Mutating a nanobody against a RelE/ParE family toxin

Our target was a type II toxin-antitoxin system RelE/ParE family toxin from Streptomycetaceae.

Target sequence: MSRYRITYSHRAETGLASLAPGVRTQVESQIARSVGNDPYGHGSAPVGKDKDLRDATIGRFVIIRYKITSNALVVTVLRAVAPW

Starting nanobody: QVQLVESGGGLVQAGGSLRLSCAASGYTDSNYPMGWYRQAPGKERELVAGILLGGSPTYYADSVKGRFTISRDNAKNTVYLQMNSLKPEDTAVYYCAAFIIGDGDRRYWGQGTQVTVSS

Predicted complex (target, then binder):
């Protein structure tokens, strides 16, 4: 059980749908274990001046952008993209 | 808009080395994936090396593994390609690319820098 509940925006769902099903499952699992337990942690970087809006690499291929709502213990994944 | 400016290309003998640089400007909010592509005459542009957020993970084409190293200096918004043990088949125009996550996802290209490796 992660510390934060993970939710996905429509745009993030669309991005995840573009991944192979096995890759999508791995990405979602890694998000839950890593971002869900330490959303400010290693491998993430703030977007501009907003420390709660972050980009992170998941696995070798996927970049996510997510928003942390810490008073509610929620992470909302806003984007998921494979740049290569 | 992001602007990418490549430098460091030139003429070098086989076995030599070059270091390419790509300075990014016009976007300062976060790191973004960057890569080096190359295009030889009559061939398709190919991804040579890529680097993601935080300077890792990295990707290399099989033809350059062990000889080329991609790195980035986030404080300077600059990515580098160290090219060692150069071969004539490395001759190409090398392009820097950046993939920007934002309101719309966009890929930006530099104008390219010529690398010529003589036998």
């Amino acid at each position: 059980m992660s510390r934060y509940r993970i939710t996905y925006s429509h745009r993030a769902e669309t991005g995840l749908a573009s991944l192979a099903p096995g890759v999508r499952t791995q990405v979602e699992s890694q998000i839950a274990r890593s971002v869900g337990n330490d959303p400010y942690g290693h491998g993430s970087a703030p977007v501009g001046k907003d420390k709660d809006l972050r980009d992170a690499t998941i696995g070798r291929f996927v970049i996510i952008r997510y928003k942390i709502t810490s008073n509610a213990l929620v992470v909302t994944v806003l984007r998921a993209v494979a740049p290569w | 808009q992001v602007q990418l400016v490549e430098s460091g290309g030139g003429l070098v003998q086989a076995g030599g080395s070059l270091r390419l640089s790509c300075a990014a400007s016009g976007y300062t909010d976060s790191n973004y994936p960057m890569g080096w592509y190359r295009q030889a005459p009559g061939k398709e542009r190919e991804l040579v090396a890529g680097i993601l957020l935080g300077g890792s993970p990295t990707y290399y084409a099989d033809s350059v593994k062990g000889r080329f190293t991609i790195s980035r200096d986030n404080a300077k918004n600059t990515v580098y390609l160290q090219m060692n043990s150069l071969k004539p088949e490395d001759t190409a125009v090398y392009y820097c690319a950046a993939f920007i996550i934002g309101d719309g996802d966009r890929r930006y290209w530099g104008q390219g820098t010529q690398v010529t490796v003589s036998s």

All the structures here were computed, and every effect on binding is a prediction that no experiment has checked.

We began with two mutations in the binder, S30→G in CDR1 and G104→Y in CDR3, which together were predicted to be neutral. S30 had only grazed the target's V47, D55 and R65, and glycine was similarly peripheral, beside V47 and G48. Position 104 found no lasting partner as either glycine or tyrosine. Elsewhere, CDR2 lost some packing and the binder's K65 came near the like-charged target R60, at no evident net cost. The starting design remained the incumbent, our best so far.

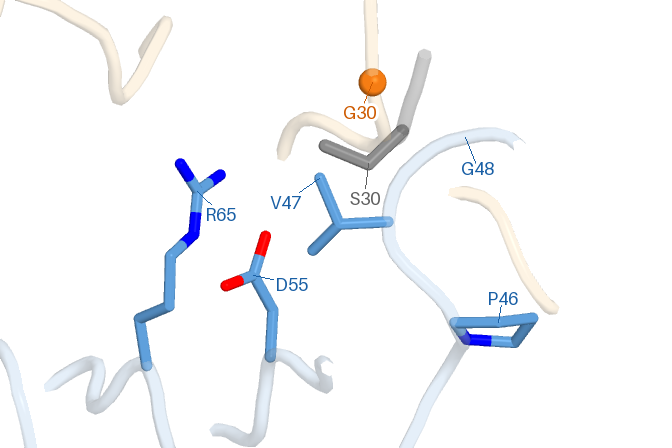
S30→G near target V47, G48, D55 and R65, with the old side chain in gray, the new one in orange and target residues in blue. Only one of the repeated predictions is pictured each time, with dashes for its possible hydrogen bonds; the text goes by what most predictions agree on, which may be fewer bonds.

Round two, P33→R in CDR1, was predicted to be deleterious. The proline had rested against a hydrophobic patch formed by the target's I63, P83 and W84. With arginine, the nanobody could not be placed reliably on the toxin, so we can only infer that a long, charged side chain suited this patch poorly. Proline stayed.

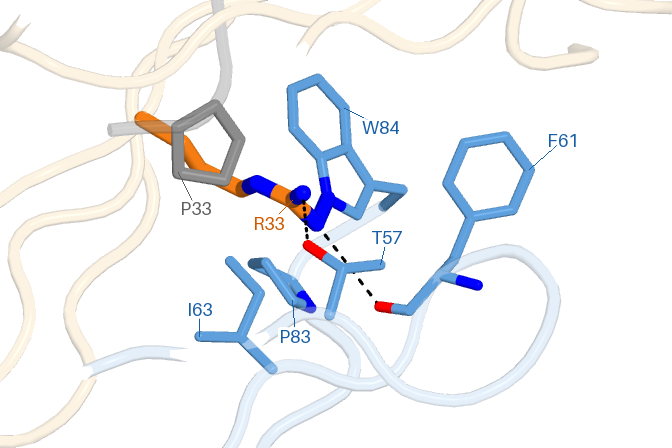
P33→R, with target I63, P83 and W84.

Next came G102→D in CDR3, with a neutral prediction. Glycine had been in slight contact with the target's R65 and R79, and aspartate formed a salt bridge to R65. The binder's I101 also gained a backbone hydrogen bond to target R79, while its L53 lost contact with target I63. Those changes may have cancelled out, and an exposed salt bridge often does little more than repay the cost of displacing water. The mutation was set aside.

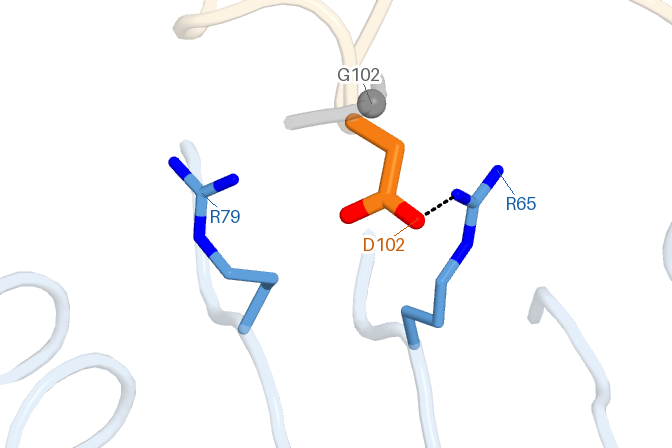
G102→D, with target R65 and R79.

In round four, S56→G in CDR2 was predicted to be beneficial, giving us a new incumbent. Serine had brushed the target's T57, and glycine made no persistent contact, so the contacts did not explain the gain. Possibly glycine's greater backbone freedom let the loop settle more comfortably.

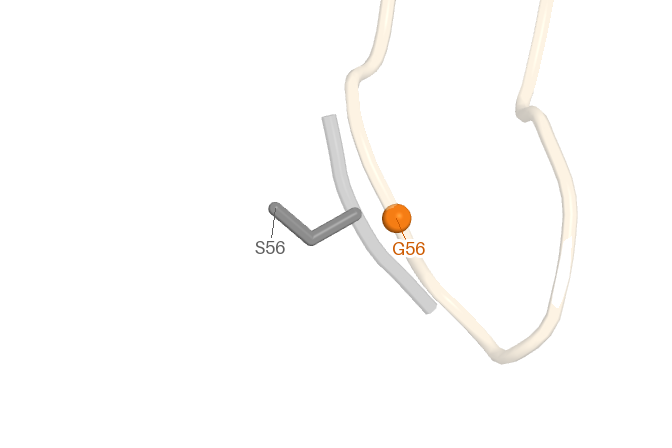
S56→G, with no target residue close enough to be drawn.

One position along, P57→R was predicted to be strongly deleterious. Proline had lain against the target's T57 and R60, whereas the arginine variant had no dependable binding arrangement. The mutation may have removed a useful constraint on the loop, and it could also have brought positive charge near R60. We kept the incumbent.

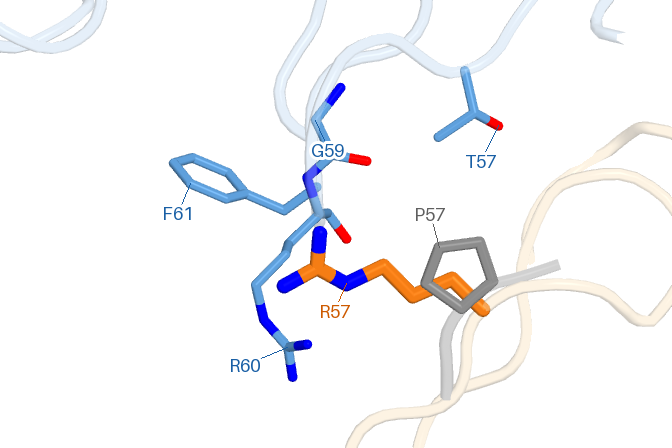
P57→R laid onto the earlier design's pose, with target T57, G59, R60 and F61.

Round six combined Y59→L in CDR2 with F99→Q in CDR3, and the predicted effect was deleterious. Y59 had hardly reached the target's W84, while leucine packed against both F61 and W84. Glutamine kept phenylalanine's contacts with target V81 and P83, and the binder's L52 and D105 added packing of their own. So a design could touch more of the target and still fare worse. A polar amide on a nonpolar surface was a plausible cause, but neither mutation was tried alone, and both were dropped.

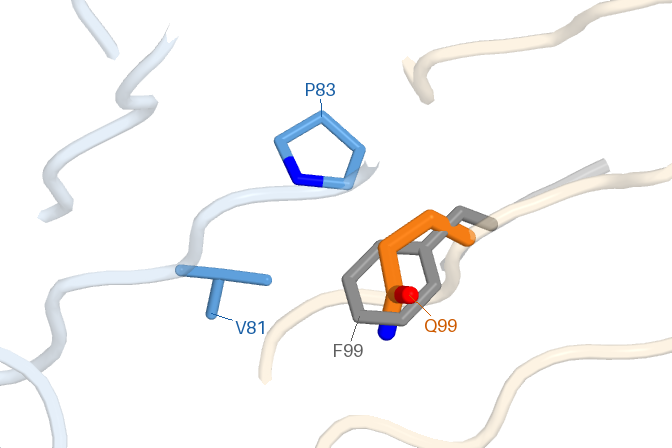
F99→Q, with target V81 and P83.

For L53→W in CDR2, the prediction was strongly deleterious. Leucine had fitted against the target's D55, A56 and I63, all on strands, and with tryptophan no convincing complex emerged. Both side chains are hydrophobic, which suggests that the trouble was the size or shape of the indole ring. Leucine was retained.

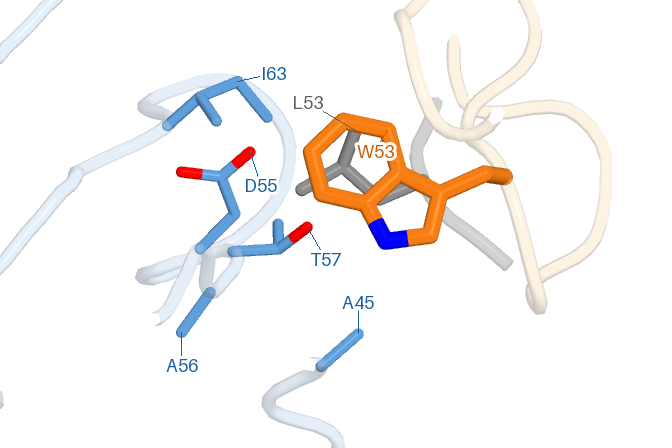
L53→W, with target D55, A56 and I63.

Round eight brought R107→F in CDR3, which was predicted to be beneficial. Arginine had donated a hydrogen bond to the backbone of the target's P83, and phenylalanine packed against that proline instead. Aromatic rings pair well with proline rings, and this nonpolar part of the toxin probably gained more from being covered than from an exposed hydrogen bond. F107 joined G56 in the incumbent.

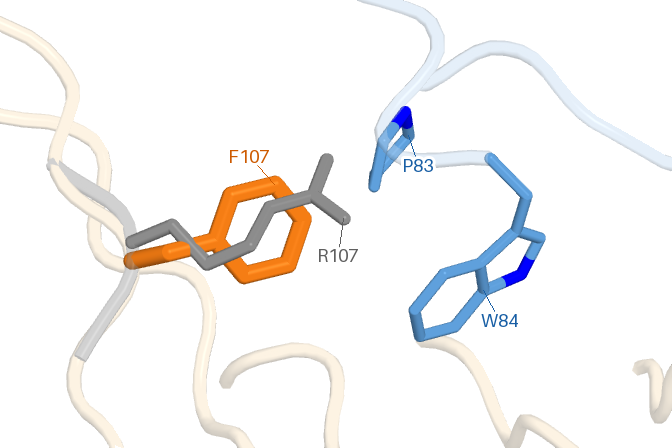
R107→F, with target P83 and W84.

Back in CDR1, D29→Y was predicted to be strongly deleterious. Aspartate's hydrogen bond to the backbone of target G48 gave way to tyrosine packing against V47, and the binder's I101 gained contact with target I63. That exchange did not readily explain so large a setback, though the bulky ring may have sat awkwardly against the target's loop. The incumbent stood.

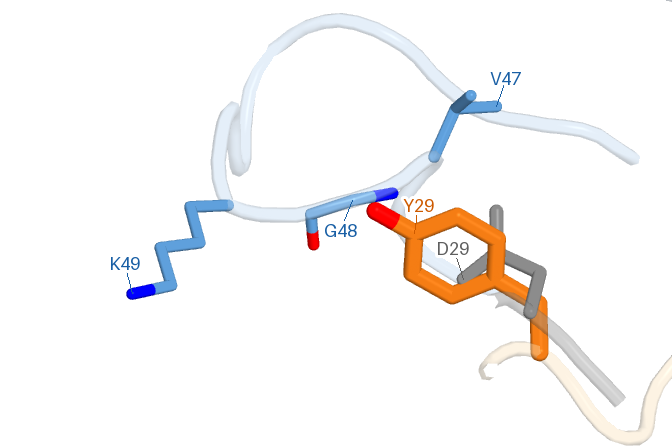
D29→Y, with target V47, G48 and K49.

Round ten repeated G102→D, now alongside G56 and F107, and again it was predicted to be neutral. This time glycine and aspartate made the same backbone hydrogen bond to the target's R79, and the earlier salt bridge did not appear. The side chain seemed to add little, and glycine stayed.

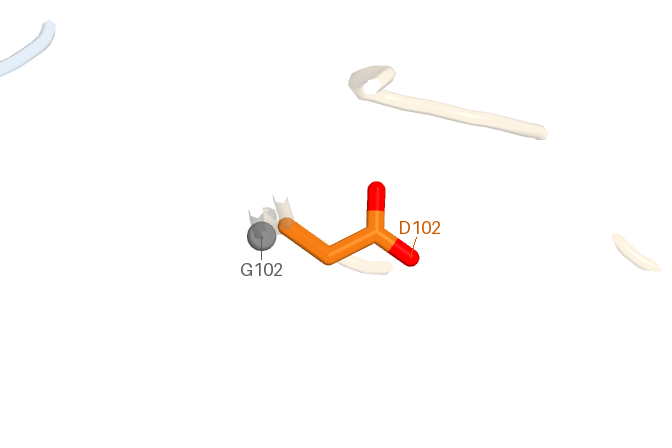
G102→D, with no target residue near enough to be shown.

The neighboring mutation I101→M was predicted to be beneficial. Both residues packed against the target's R65 and R79 and made a backbone hydrogen bond to R65, but methionine reached I63 where isoleucine had touched V81. Being unbranched and flexible, it may have fitted better between I63 and the nonpolar stems of the arginines. We carried M101 forward.

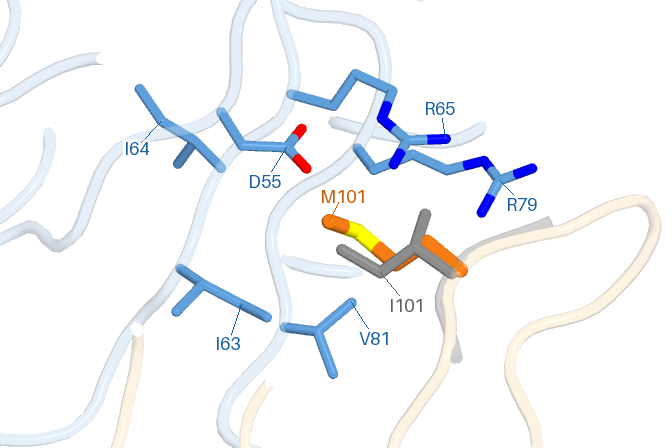
I101→M, with target I63, R65, R79 and V81.

In round twelve, G50→L in CDR2 drew a strongly deleterious prediction and was discarded. Glycine had been just within reach of the target's W84, and the leucine variant could not be positioned with any certainty. One reading is that the absence of a side chain had left room for that tryptophan.

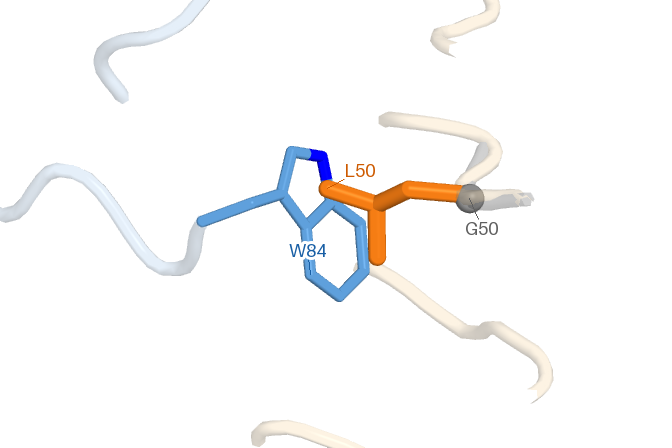
G50→L laid onto the earlier design's pose, with target W84.

At the same position, G50→E was also predicted to be strongly deleterious. Again, replacing the glycine next to target W84 left no trustworthy model of the complex. A hydrophobic and a charged side chain had now fared alike, pointing to lack of space as the shared problem. G50 remained.

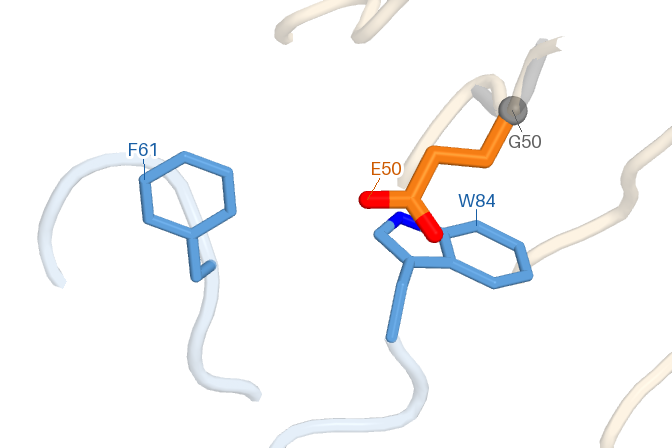
G50→E laid onto the earlier design's pose, with target F61 and W84.

Round fourteen, D103→N in CDR3, was predicted to be neutral. Aspartate had made a backbone hydrogen bond to R11, on a target helix, while asparagine only skimmed R11 and R79. Apparently neither that bond nor the charge at this position mattered much. The incumbent was unchanged.

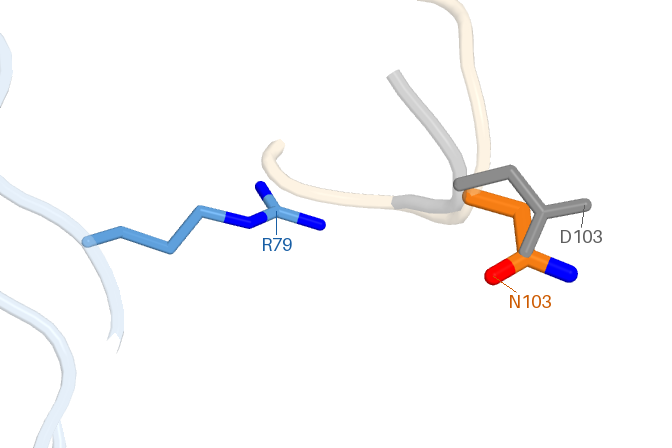
D103→N, with target R79.

We returned to CDR2 with P57→S, and its predicted effect was strongly deleterious. Serine made a hydrogen bond to the backbone of target R60 in place of proline's packing against T57 and R60. Losses also appeared farther away: the binder's L52 came off target P83, its F107 came off W84, and its M101 lost the backbone hydrogen bond to R65. Since both arginine and serine had fared badly, the proline ring itself probably mattered, perhaps by holding the loop in shape. Proline was kept.

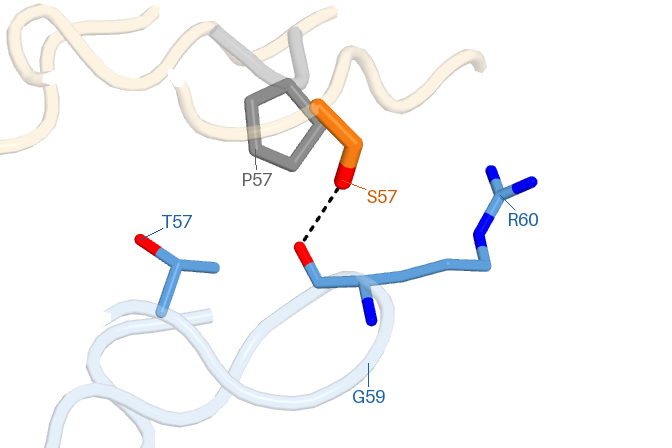
P57→S, with target T57, G59 and R60.

Round sixteen paired D29→H in CDR1 with G104→T in CDR3, a combination that was predicted to be beneficial and became the incumbent. By then D29 made only glancing contact with the target's V47 and G48, and histidine did likewise. Position 104 stayed at the fringe of target R11. The contacts offered no explanation, and we could not assign the gain to either mutation.

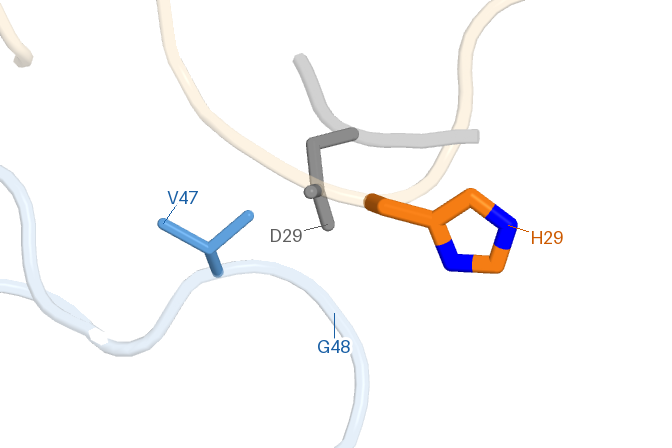
D29→H, with target V47 and G48.

That left the overall best design carrying D29→H, S56→G, I101→M, G104→T and R107→F. Together, these were predicted to be strongly beneficial relative to the start, and the interface was modeled with confidence.

Final nanobody: QVQLVESGGGLVQAGGSLRLSCAASGYTHSNYPMGWYRQAPGKERELVAGILLGGGPTYYADSVKGRFTISRDNAKNTVYLQMNSLKPEDTAVYYCAAFIMGDTDRFYWGQGTQVTVSS

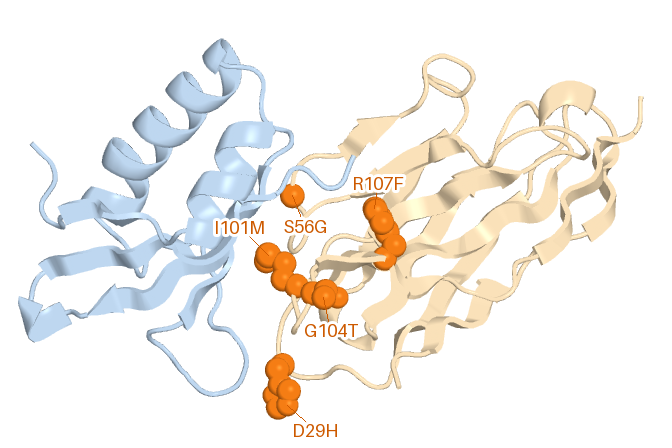
The whole final complex, with the target in pale blue, the binder in pale orange and side chains that differ from the start as orange spheres.

So what did this toxin want from a binder? The predictions favored nonpolar cover for its F61, I63, V81, P83 and W84, supplied by the binder's P33, L47, L52, F99 and F107. In CDR2, they favored leucine at 53 against target D55, A56 and I63, proline at 57 against T57 and R60, and glycine at both 50 and 56. In CDR3, they favored an aromatic ring at 107 and a flexible hydrophobic chain at 101. The target's R11, R65 and R79 were met by backbone hydrogen bonds from binder residues 101 to 103, with D105 adding salt bridges to R11 and R79, although L47, L52 and D105 were never varied. Histidine at 29 and threonine at 104 were supported only as a pair.

The predictions argued against arginine at 33, tryptophan at 53, tyrosine at 29, added bulk at 50 and loss of the proline at 57, and less certainly against a polar residue at 99. Adding a negative charge at 102 or removing one at 103 made little difference. On the whole, they favored well-fitted nonpolar side chains and suitable loop geometry over extra charge or sheer size.